Mutating a minibinder against a bacterial DUF302 protein

The target is a bacterial DUF302 domain-containing protein, with this sequence: MKYHISRIVDSSFEEVKNRIIESLKNQGFGIITEIDLQKTFTNKLGKDVAPYHILGACNPQYAFEAIGVEERIGTMLPCNVILRQLEEGQTEISAVDPVKSMEAVDNEHLKELAGGVKELLEKAVANA

The starting minibinder has this sequence: NRLARRARRFIRRAERAIRFIRRNIRRPRLRRRFIREARRILDRASDYKKRLFQYMKRNGDRSPENRRILRQLFVVQSQAWGLLNQLQ

Here is the predicted structure of the unmutated complex.
Amino acid sequence: MKYHISRIVDSSFEEVKNRIIESLKNQGFGIITEIDLQKTFTNKLGKDVAPYHILGACNPQYAFEAIGVEERIGTMLPCNVILRQLEEGQTEISAVDPVKSMEAVDNEHLKELAGGVKELLEKAVANA
Amino acid sequence: NRLARRARRFIRRAERAIRFIRRNIRRPRLRRRFIREARRILDRASDYKKRLFQYMKRNGDRSPENRRILRQLFVVQSQAWGLLNQLQ
């Protein structure tokens, strides 16, 4: 059972990051937060790891409708899209599968919205 | 269902318009026209979504076909919003 939409891209971490941000924008997502876990682990734990970023991608139409039908759904927002450097010149994009993440929520309207969001994320990842 | 047929026809037209705008998004003379078209798609998709959802709720309609149409309307609505953000 898979909770993510993933694609390996033979390009540098920064190049792939720029491409996924633009691709997400084309599907209606803005990046509202970015977490640099590599920097966090170095600063907090003294650990060296490969680049790993978490991007919080917000689709405002989805977020507005979702909160309107499920008031506490903000605990599962925004949609996370992560980037992991696998090796020099090879980067993985992984977006959450919102259909899977919303399975715990008993709300039919939200599940239909999640299907649309999944379709947009699939297109964003594929076109990056 | 007449609403569903009109929504499907709108979706096909919206998809074509979105592709055309994307291909030509850097042409400054078309910018105002593209903003108007993207806004029209956004508003019409939102309206079709509300009307189809209300129809389905009122009639107990849980058909996969109409659920797919709702999903497609959301997709084109979101893409039109993305175009407006790029153009404005």

Every structure here, and every gain, loss or tie in binding, is a computational estimate rather than a measurement.

The first mutant changes the binder's phenylalanine 74 to tryptophan. In the starting design, our initial reference, Phe74 sits on the third helix and rests against the target's Gln61, Tyr62, Gly116, Val117 and Leu120. With tryptophan there, predicted binding deteriorates. The mutant cannot be placed reliably on the target, so there are no new contacts to inspect. A plausible reading is that phenylalanine already fills this largely nonpolar spot, leaving no room for a bigger ring system. Phe74 stays.

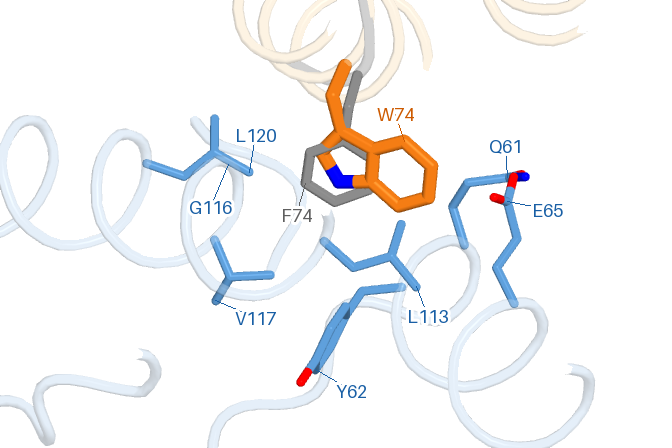
Phenylalanine 74 to tryptophan near the target's Gln61, Tyr62, Gly116, Val117 and Leu120, with the old side chain in gray, the new one in orange and target residues in blue. Dashes in these pictures mark polar contacts in a single prediction; the discussion ignores those that don't recur across predictions.

The next mutant combines arginine 22 to glutamate with lysine 49 to tyrosine. Arg22, on the binder's first helix, lies against the target's Asn26 and hydrogen bonds to its backbone. Lys49, on the second helix, forms a salt bridge with the target's Glu65. Set against the reference, this mutant is predicted to bind far tighter. The binder's new Glu22 pairs with the target's Lys123, while Tyr49 lies against Glu65 and Leu113 and hydrogen bonds to His109. Elsewhere, the binder's Arg71 and Phe74 add contacts, and its Arg62 and Arg67 each give up a salt bridge. Tyrosine probably suits this mixed patch by offering both a ring and a hydroxyl, though the credit cannot be divided between the mutations. Both go into the new reference.

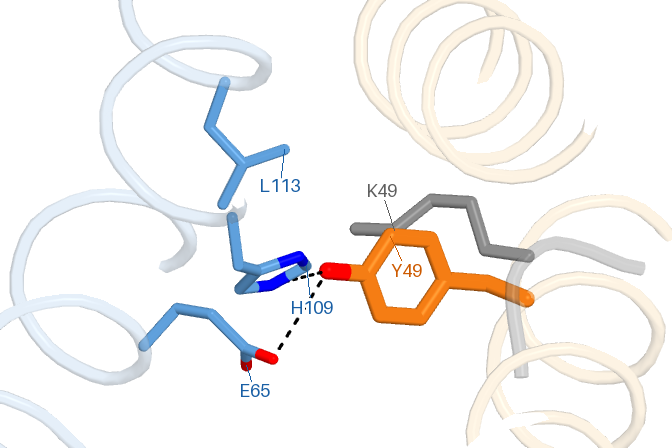
Lysine 49 to tyrosine, with the target's Glu65, His109 and Leu113.

Then comes tyrosine 49 to tryptophan, which replaces the ring on Glu65 and Leu113 and the hydroxyl that can bond to His109. The predicted direction for binding is sharply downward. Trp49 still touches the same target residues, but the hydrogen bond is gone, and so is the salt bridge from the binder's Glu22 to Lys123. The larger ring may shift the binder enough to disturb distant contacts. The reference keeps its tyrosine.

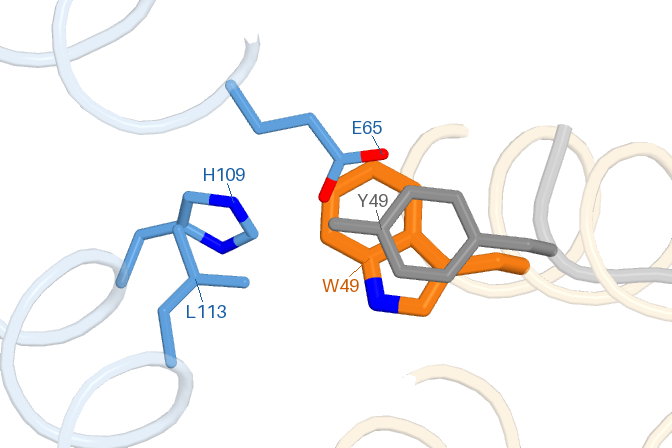
Tyrosine 49 to tryptophan, beside the target's Glu65, His109 and Leu113.

On the third helix, leucine 70 to glutamate is paired with arginine 71 to phenylalanine. Leu70 only grazes the target's His109. Arg71 stretches across the target's Gly115 and Gly116, hydrogen bonds to the Gly115 backbone and forms salt bridges with Glu112 and Glu119. Modelled binding deteriorates badly, and no dependable complex emerges. Phenylalanine cannot make arginine's polar contacts, and Glu70 brings negative charge toward an already acidic helix. Either could be responsible, and neither is kept.

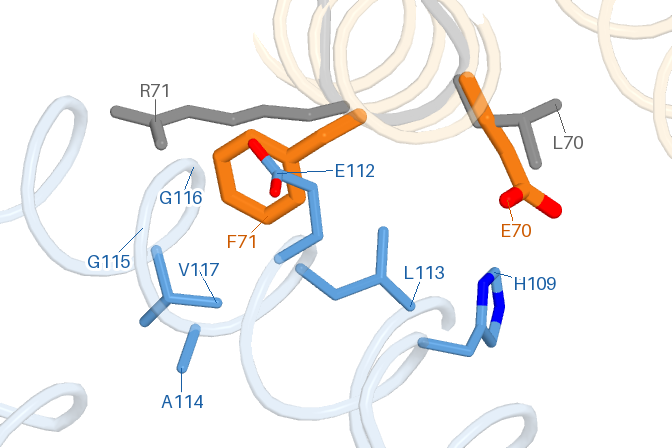
Arginine 71 to phenylalanine and leucine 70 to glutamate, overlaid on the reference pose near the target's His109, Glu112, Gly115 and Gly116.

Another pair is arginine 68 to asparagine and arginine 71 to glycine. Arg68 just brushes the target's Glu112, while Arg71 spans the stretch from Glu112 to Glu119. Compared with the reference, the mutant is expected to bind far more weakly, and its position on the target is uncertain. The pair removes positive charge facing an acidic surface, and glycine also tends to destabilize helices. Arg71 is the likelier loss given its contacts, but the mutations are not separated. Both arginines stay.

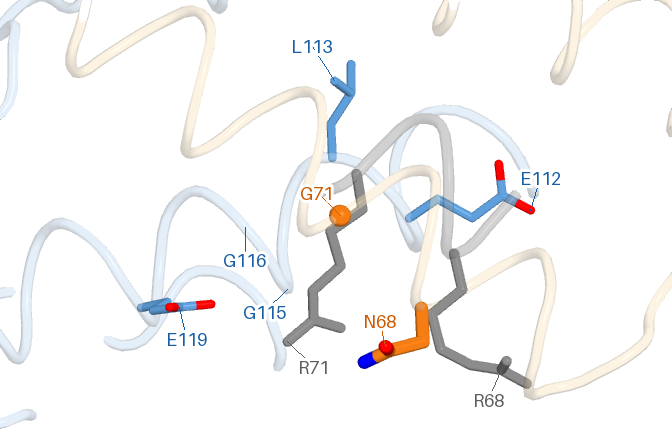
Arginine 71 to glycine and arginine 68 to asparagine, with the target's Glu112, Gly115, Gly116 and Glu119.

Back on the second helix, tyrosine 49 to isoleucine puts a branched aliphatic side chain in place of the ring that meets the target's Glu65, His109 and Leu113. The computed trend in binding is steeply down. No trustworthy pose comes out, so any explanation is tentative, but isoleucine has neither a flat face nor a polar group to offer this partly charged patch. It is not carried forward.

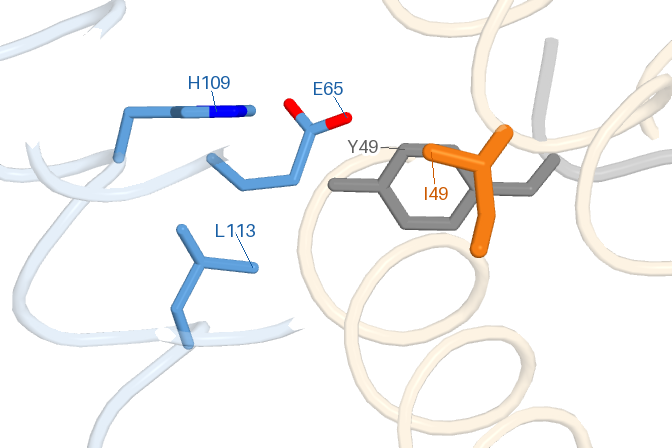
Tyrosine 49 to isoleucine, near the target's Glu65, His109 and Leu113.

Tyrosine 49 to serine keeps a hydroxyl at the same site but removes the ring that lies on Glu65 and Leu113. Predicted binding falls below the reference. Ser49 makes no lasting contact with the target, presumably because it is too short, and the binder's Gln86 loses its hydrogen bond to the target's Asn26. The drop is smaller than with tryptophan or isoleucine, which suggests that an ill-fitting side chain costs more here than an empty space. Tyr49 remains.

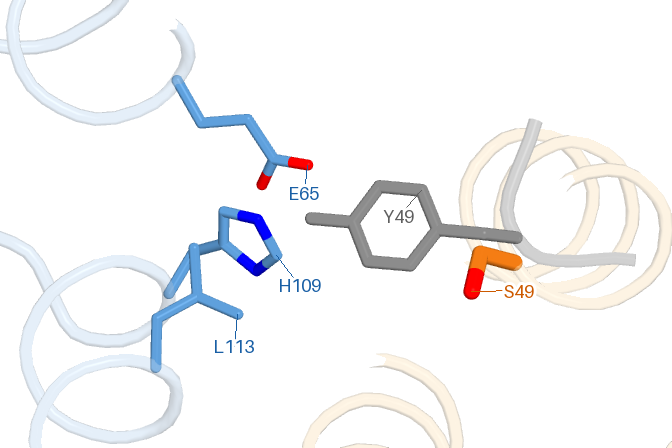
Tyrosine 49 to serine, alongside the target's Glu65, His109 and Leu113.

The next mutation is valine 75 to histidine, on the third helix, where the valine sits against the target's Gly116. Relative to the reference, this mutant is predicted to bind much more weakly, with no convincing placement on the target. Glycine lets a neighboring helix come very close, so a larger, more polar ring may simply not fit where valine does. Val75 is retained.

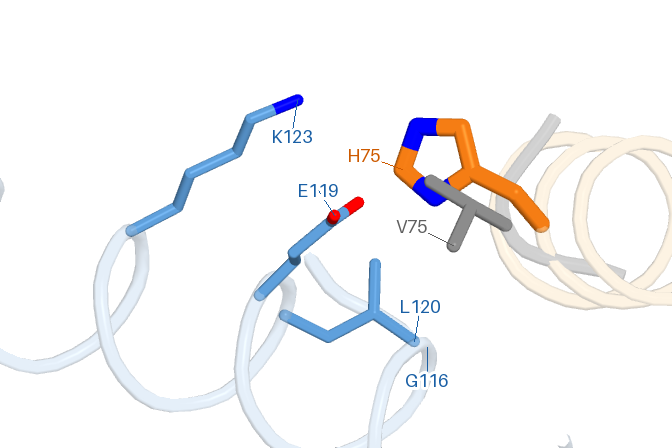
Valine 75 to histidine, with the target's Gly116, Glu119, Leu120 and Lys123.

Near the end of that helix comes glutamine 86 to serine. Gln86 leans on the target's Asn26 and hydrogen bonds to it. Here the predicted direction for binding is upward. Ser86 keeps a hydrogen bond to Asn26 with a much shorter side chain. No contact is added, so the reason is uncertain, but serine may make the bond with less crowding and less flexibility to give up. This mutant becomes the reference.

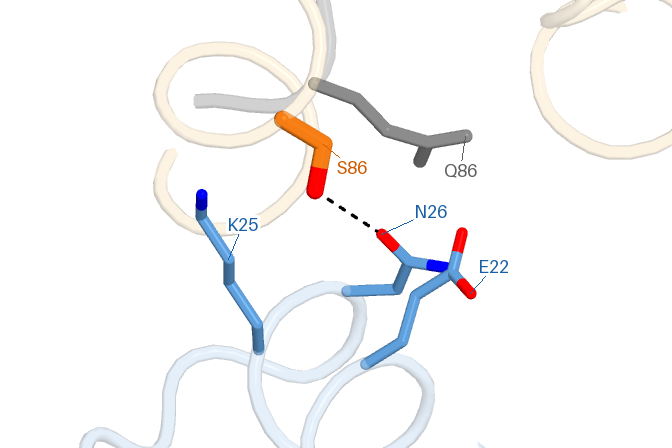
Glutamine 86 to serine, near the target's Glu22, Lys25 and Asn26.

Phenylalanine 34 to leucine alters a residue on the binder's second helix that has no consistent contact with the target. Computed binding improves over the reference. Leu34 makes no consistent contact either, so the interface does not explain the gain, although a change in how the binder's own helices pack is possible. Leu34 joins the reference.

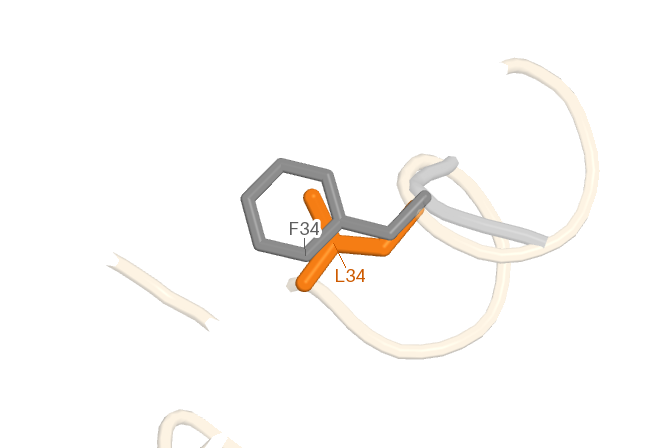
Phenylalanine 34 to leucine, with no target residue close enough to be drawn.

The following mutant has arginine 26 to asparagine and serine 78 to glutamine. The binder's Arg26, in a loop, forms a salt bridge with the target's Glu22. Ser78, on the third helix, hydrogen bonds to the target's Asn59 and touches Leu120. Next to the reference, the mutant is expected to bind far more weakly. The new asparagine loses touch with the target. Gln78 still bonds to Asn59, but the binder's Phe74 comes away from Asn59 and Gly116, and its Gln77 loses a hydrogen bond to Gln61. The missing salt bridge and crowding at position 78 could both contribute. Neither mutation is adopted.

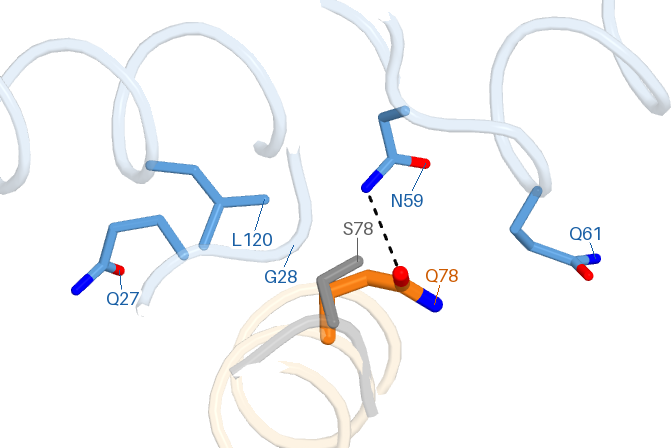
Serine 78 to glutamine, among the target's Gln27, Gly28, Asn59, Gln61 and Leu120.

Isoleucine 25 to valine comes together with glutamine 77 to phenylalanine. The binder's Ile25, in the same loop as Arg26, skims the target's Asn26, and Gln77 hydrogen bonds to the target's Gln61. Predicted binding moves strongly downward. Val25 has no stable contact, and Phe77 rests on Gln61 without the bond. The binder's Phe53 gains contact with Glu65 and Val69, but the salt bridges from its Glu22 and Arg26 disappear, as does the bond from Tyr49 to His109. The binder seems to shift, trading polar contacts for packing, though which mutation drives this is unknown. The reference stands.

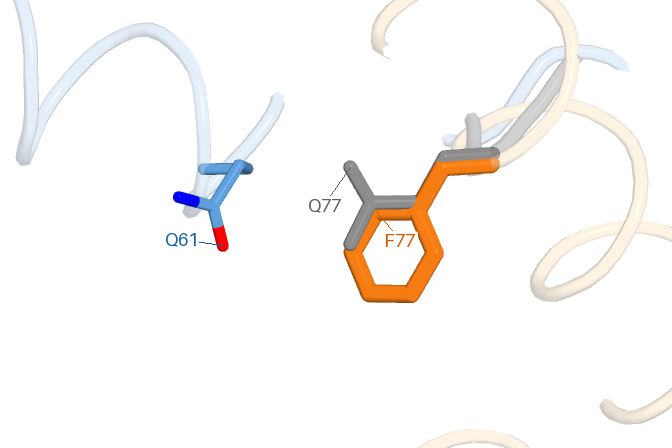
Glutamine 77 to phenylalanine, next to the target's Gln61.

Next are arginine 71 to glutamine and leucine 83 to proline. Arg71 holds the target's Glu112 and Glu119, and Leu83, farther along the third helix, sits against the target's Asn26. Modelled binding deteriorates markedly. Gln71 touches only Gly115, Pro83 has no persistent contact, and the binder's Glu22 parts from Lys123. Neutral glutamine cannot form salt bridges and proline tends to break a helix, so each is a credible cause. Both are dropped.

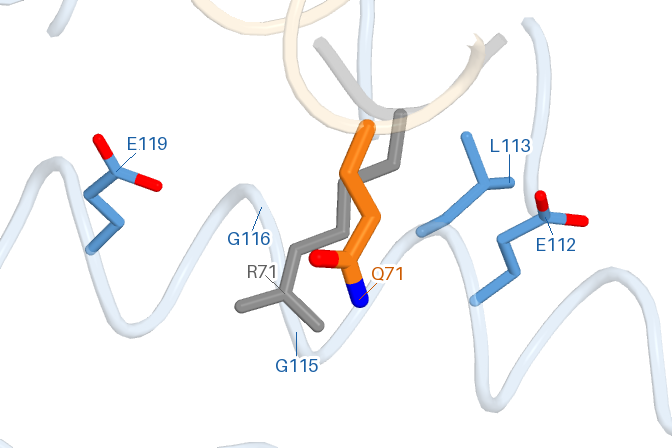
Arginine 71 to glutamine, with the target's Glu112, Gly115, Gly116 and Glu119.

Serine 78 to methionine is a single mutation, replacing the small residue that bonds to the target's Asn59 and touches Leu120. Against the reference, this mutant is predicted to bind far more weakly. Met78 reaches the target's Phe29 as well as Asn59 and Leu120, but makes no hydrogen bond, and the binder's Phe74 loses contact with Asn59, Gln61 and Leu120. Phe74 also loses contacts in the Gln78 mutant, so a long side chain here probably props the helix away from the target. Ser78 stays.

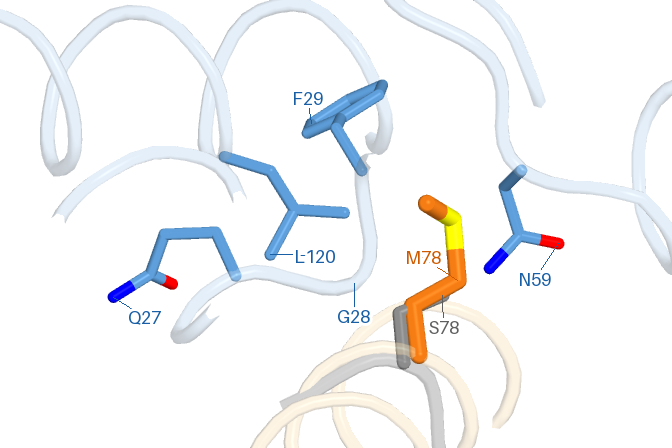
Serine 78 to methionine, near the target's Gln27, Gly28, Phe29, Asn59 and Leu120.

Another mutant joins arginine 71 to serine with serine 86 to tyrosine. These replace the arginine that bridges to the target's Glu112 and Glu119 and the serine that bonds to its Asn26. The expected direction for binding is down, by a wide margin. Ser71 hydrogen bonds to the backbone of Glu112 and Gly116 but has no charge to pair with the glutamates. Tyr86 only brushes the target's Glu22 and Asn26, and the salt bridges from the binder's Glu22 and Arg26 are lost. The new backbone bonds apparently cannot offset these losses, whichever mutation matters more. The reference is unchanged.

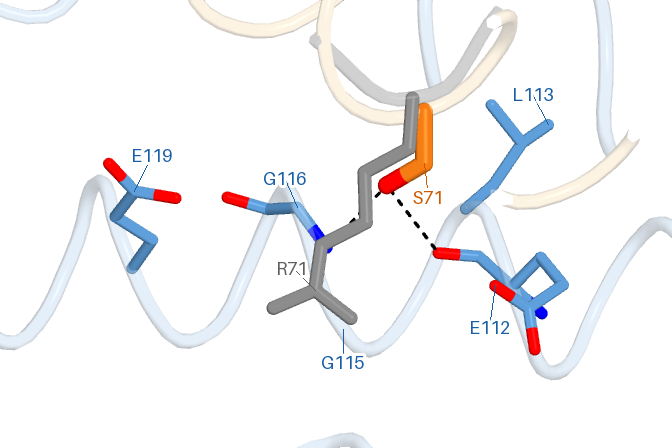
Arginine 71 to serine, beside the target's Glu112, Gly115, Gly116 and Glu119.

Arginine 68 to histidine changes a binder residue that makes only glancing contact with the target's Glu112. Predicted binding holds about steady. His68 hydrogen bonds to Glu112, and the binder's Leu70 settles against His109. A bond at the edge of the interface competes with water and may be worth little. The tie also suggests that arginine is not essential here, but with nothing gained the reference keeps it.

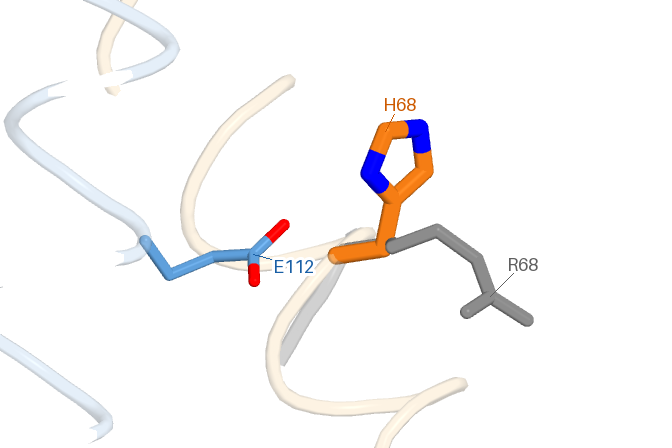
Arginine 68 to histidine, with the target's Glu112.

Glutamate 22 to methionine is combined with leucine 70 to methionine. The binder's Glu22 forms the salt bridge with Lys123, and Leu70 lightly touches the target's His109. Mutant and reference are predicted to bind about equally. Met22 grazes the target's Asn26 and Gln27, and Met70 stays just in touch with His109. The binder's Arg71 loses its bond to Gly115 and its packing on Glu119, and Gln77 loses its bond to Gln61. Unless the methionines compensate, these contacts and the Lys123 salt bridge seem individually dispensable. Neither mutation is kept.

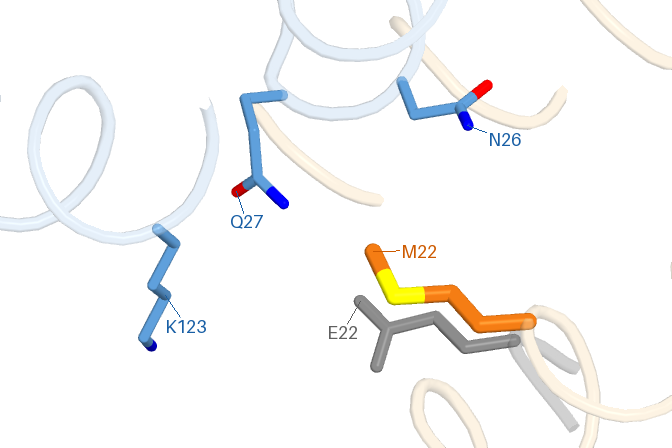
Glutamate 22 to methionine, near the target's Asn26, Gln27 and Lys123.

The best design overall carries arginine 22 to glutamate, phenylalanine 34 to leucine, lysine 49 to tyrosine and glutamine 86 to serine. Its modelled interface is confident, and it is predicted to bind far better than the start. Its sequence is: NRLARRARRFIRRAERAIRFIERNIRRPRLRRRLIREARRILDRASDYYKRLFQYMKRNGDRSPENRRILRQLFVVQSQAWGLLNSLQ

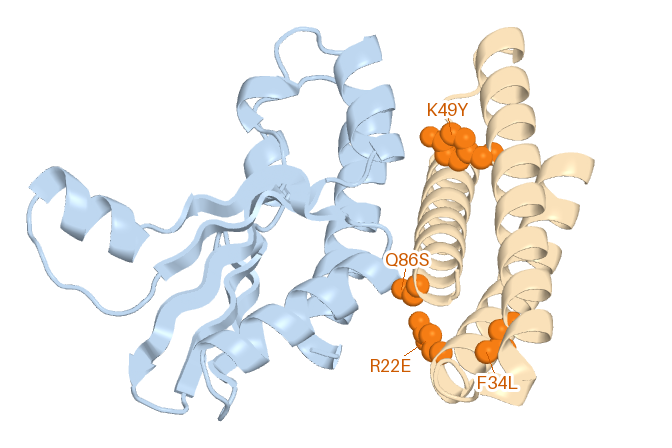
The whole final complex, with the target in pale blue, the binder in pale orange and the side chains that differ from the start as orange spheres.

The predictions favor a binder whose third helix lies close to the target. They favor phenylalanine at binder position 74 against the target's Tyr62, Gly116, Val117 and Leu120, a compact valine at 75 over Gly116, and a small hydrogen-bonding serine at 78 by Asn59. Every larger residue tried at these positions lowers predicted binding. Position 71 appears to need arginine's reach and charge between the target's Glu112 and Glu119, although it is only ever replaced alongside another mutation. On the second helix, position 49 does best with tyrosine, whose ring and hydroxyl suit the target's Glu65 and His109.

Around that core, the predictions favor serine at binder position 86 facing the target's Asn26, and leucine at 34 for reasons the contacts leave open. On weaker evidence from paired mutations, they favor keeping the binder's Arg26 and Gln77, while positions 22 and 68 look more forgiving. The things to avoid are extra bulk around Phe74, tryptophan, isoleucine or serine at 49, and probably lost charge at 71 or helix-breaking residues in the third helix.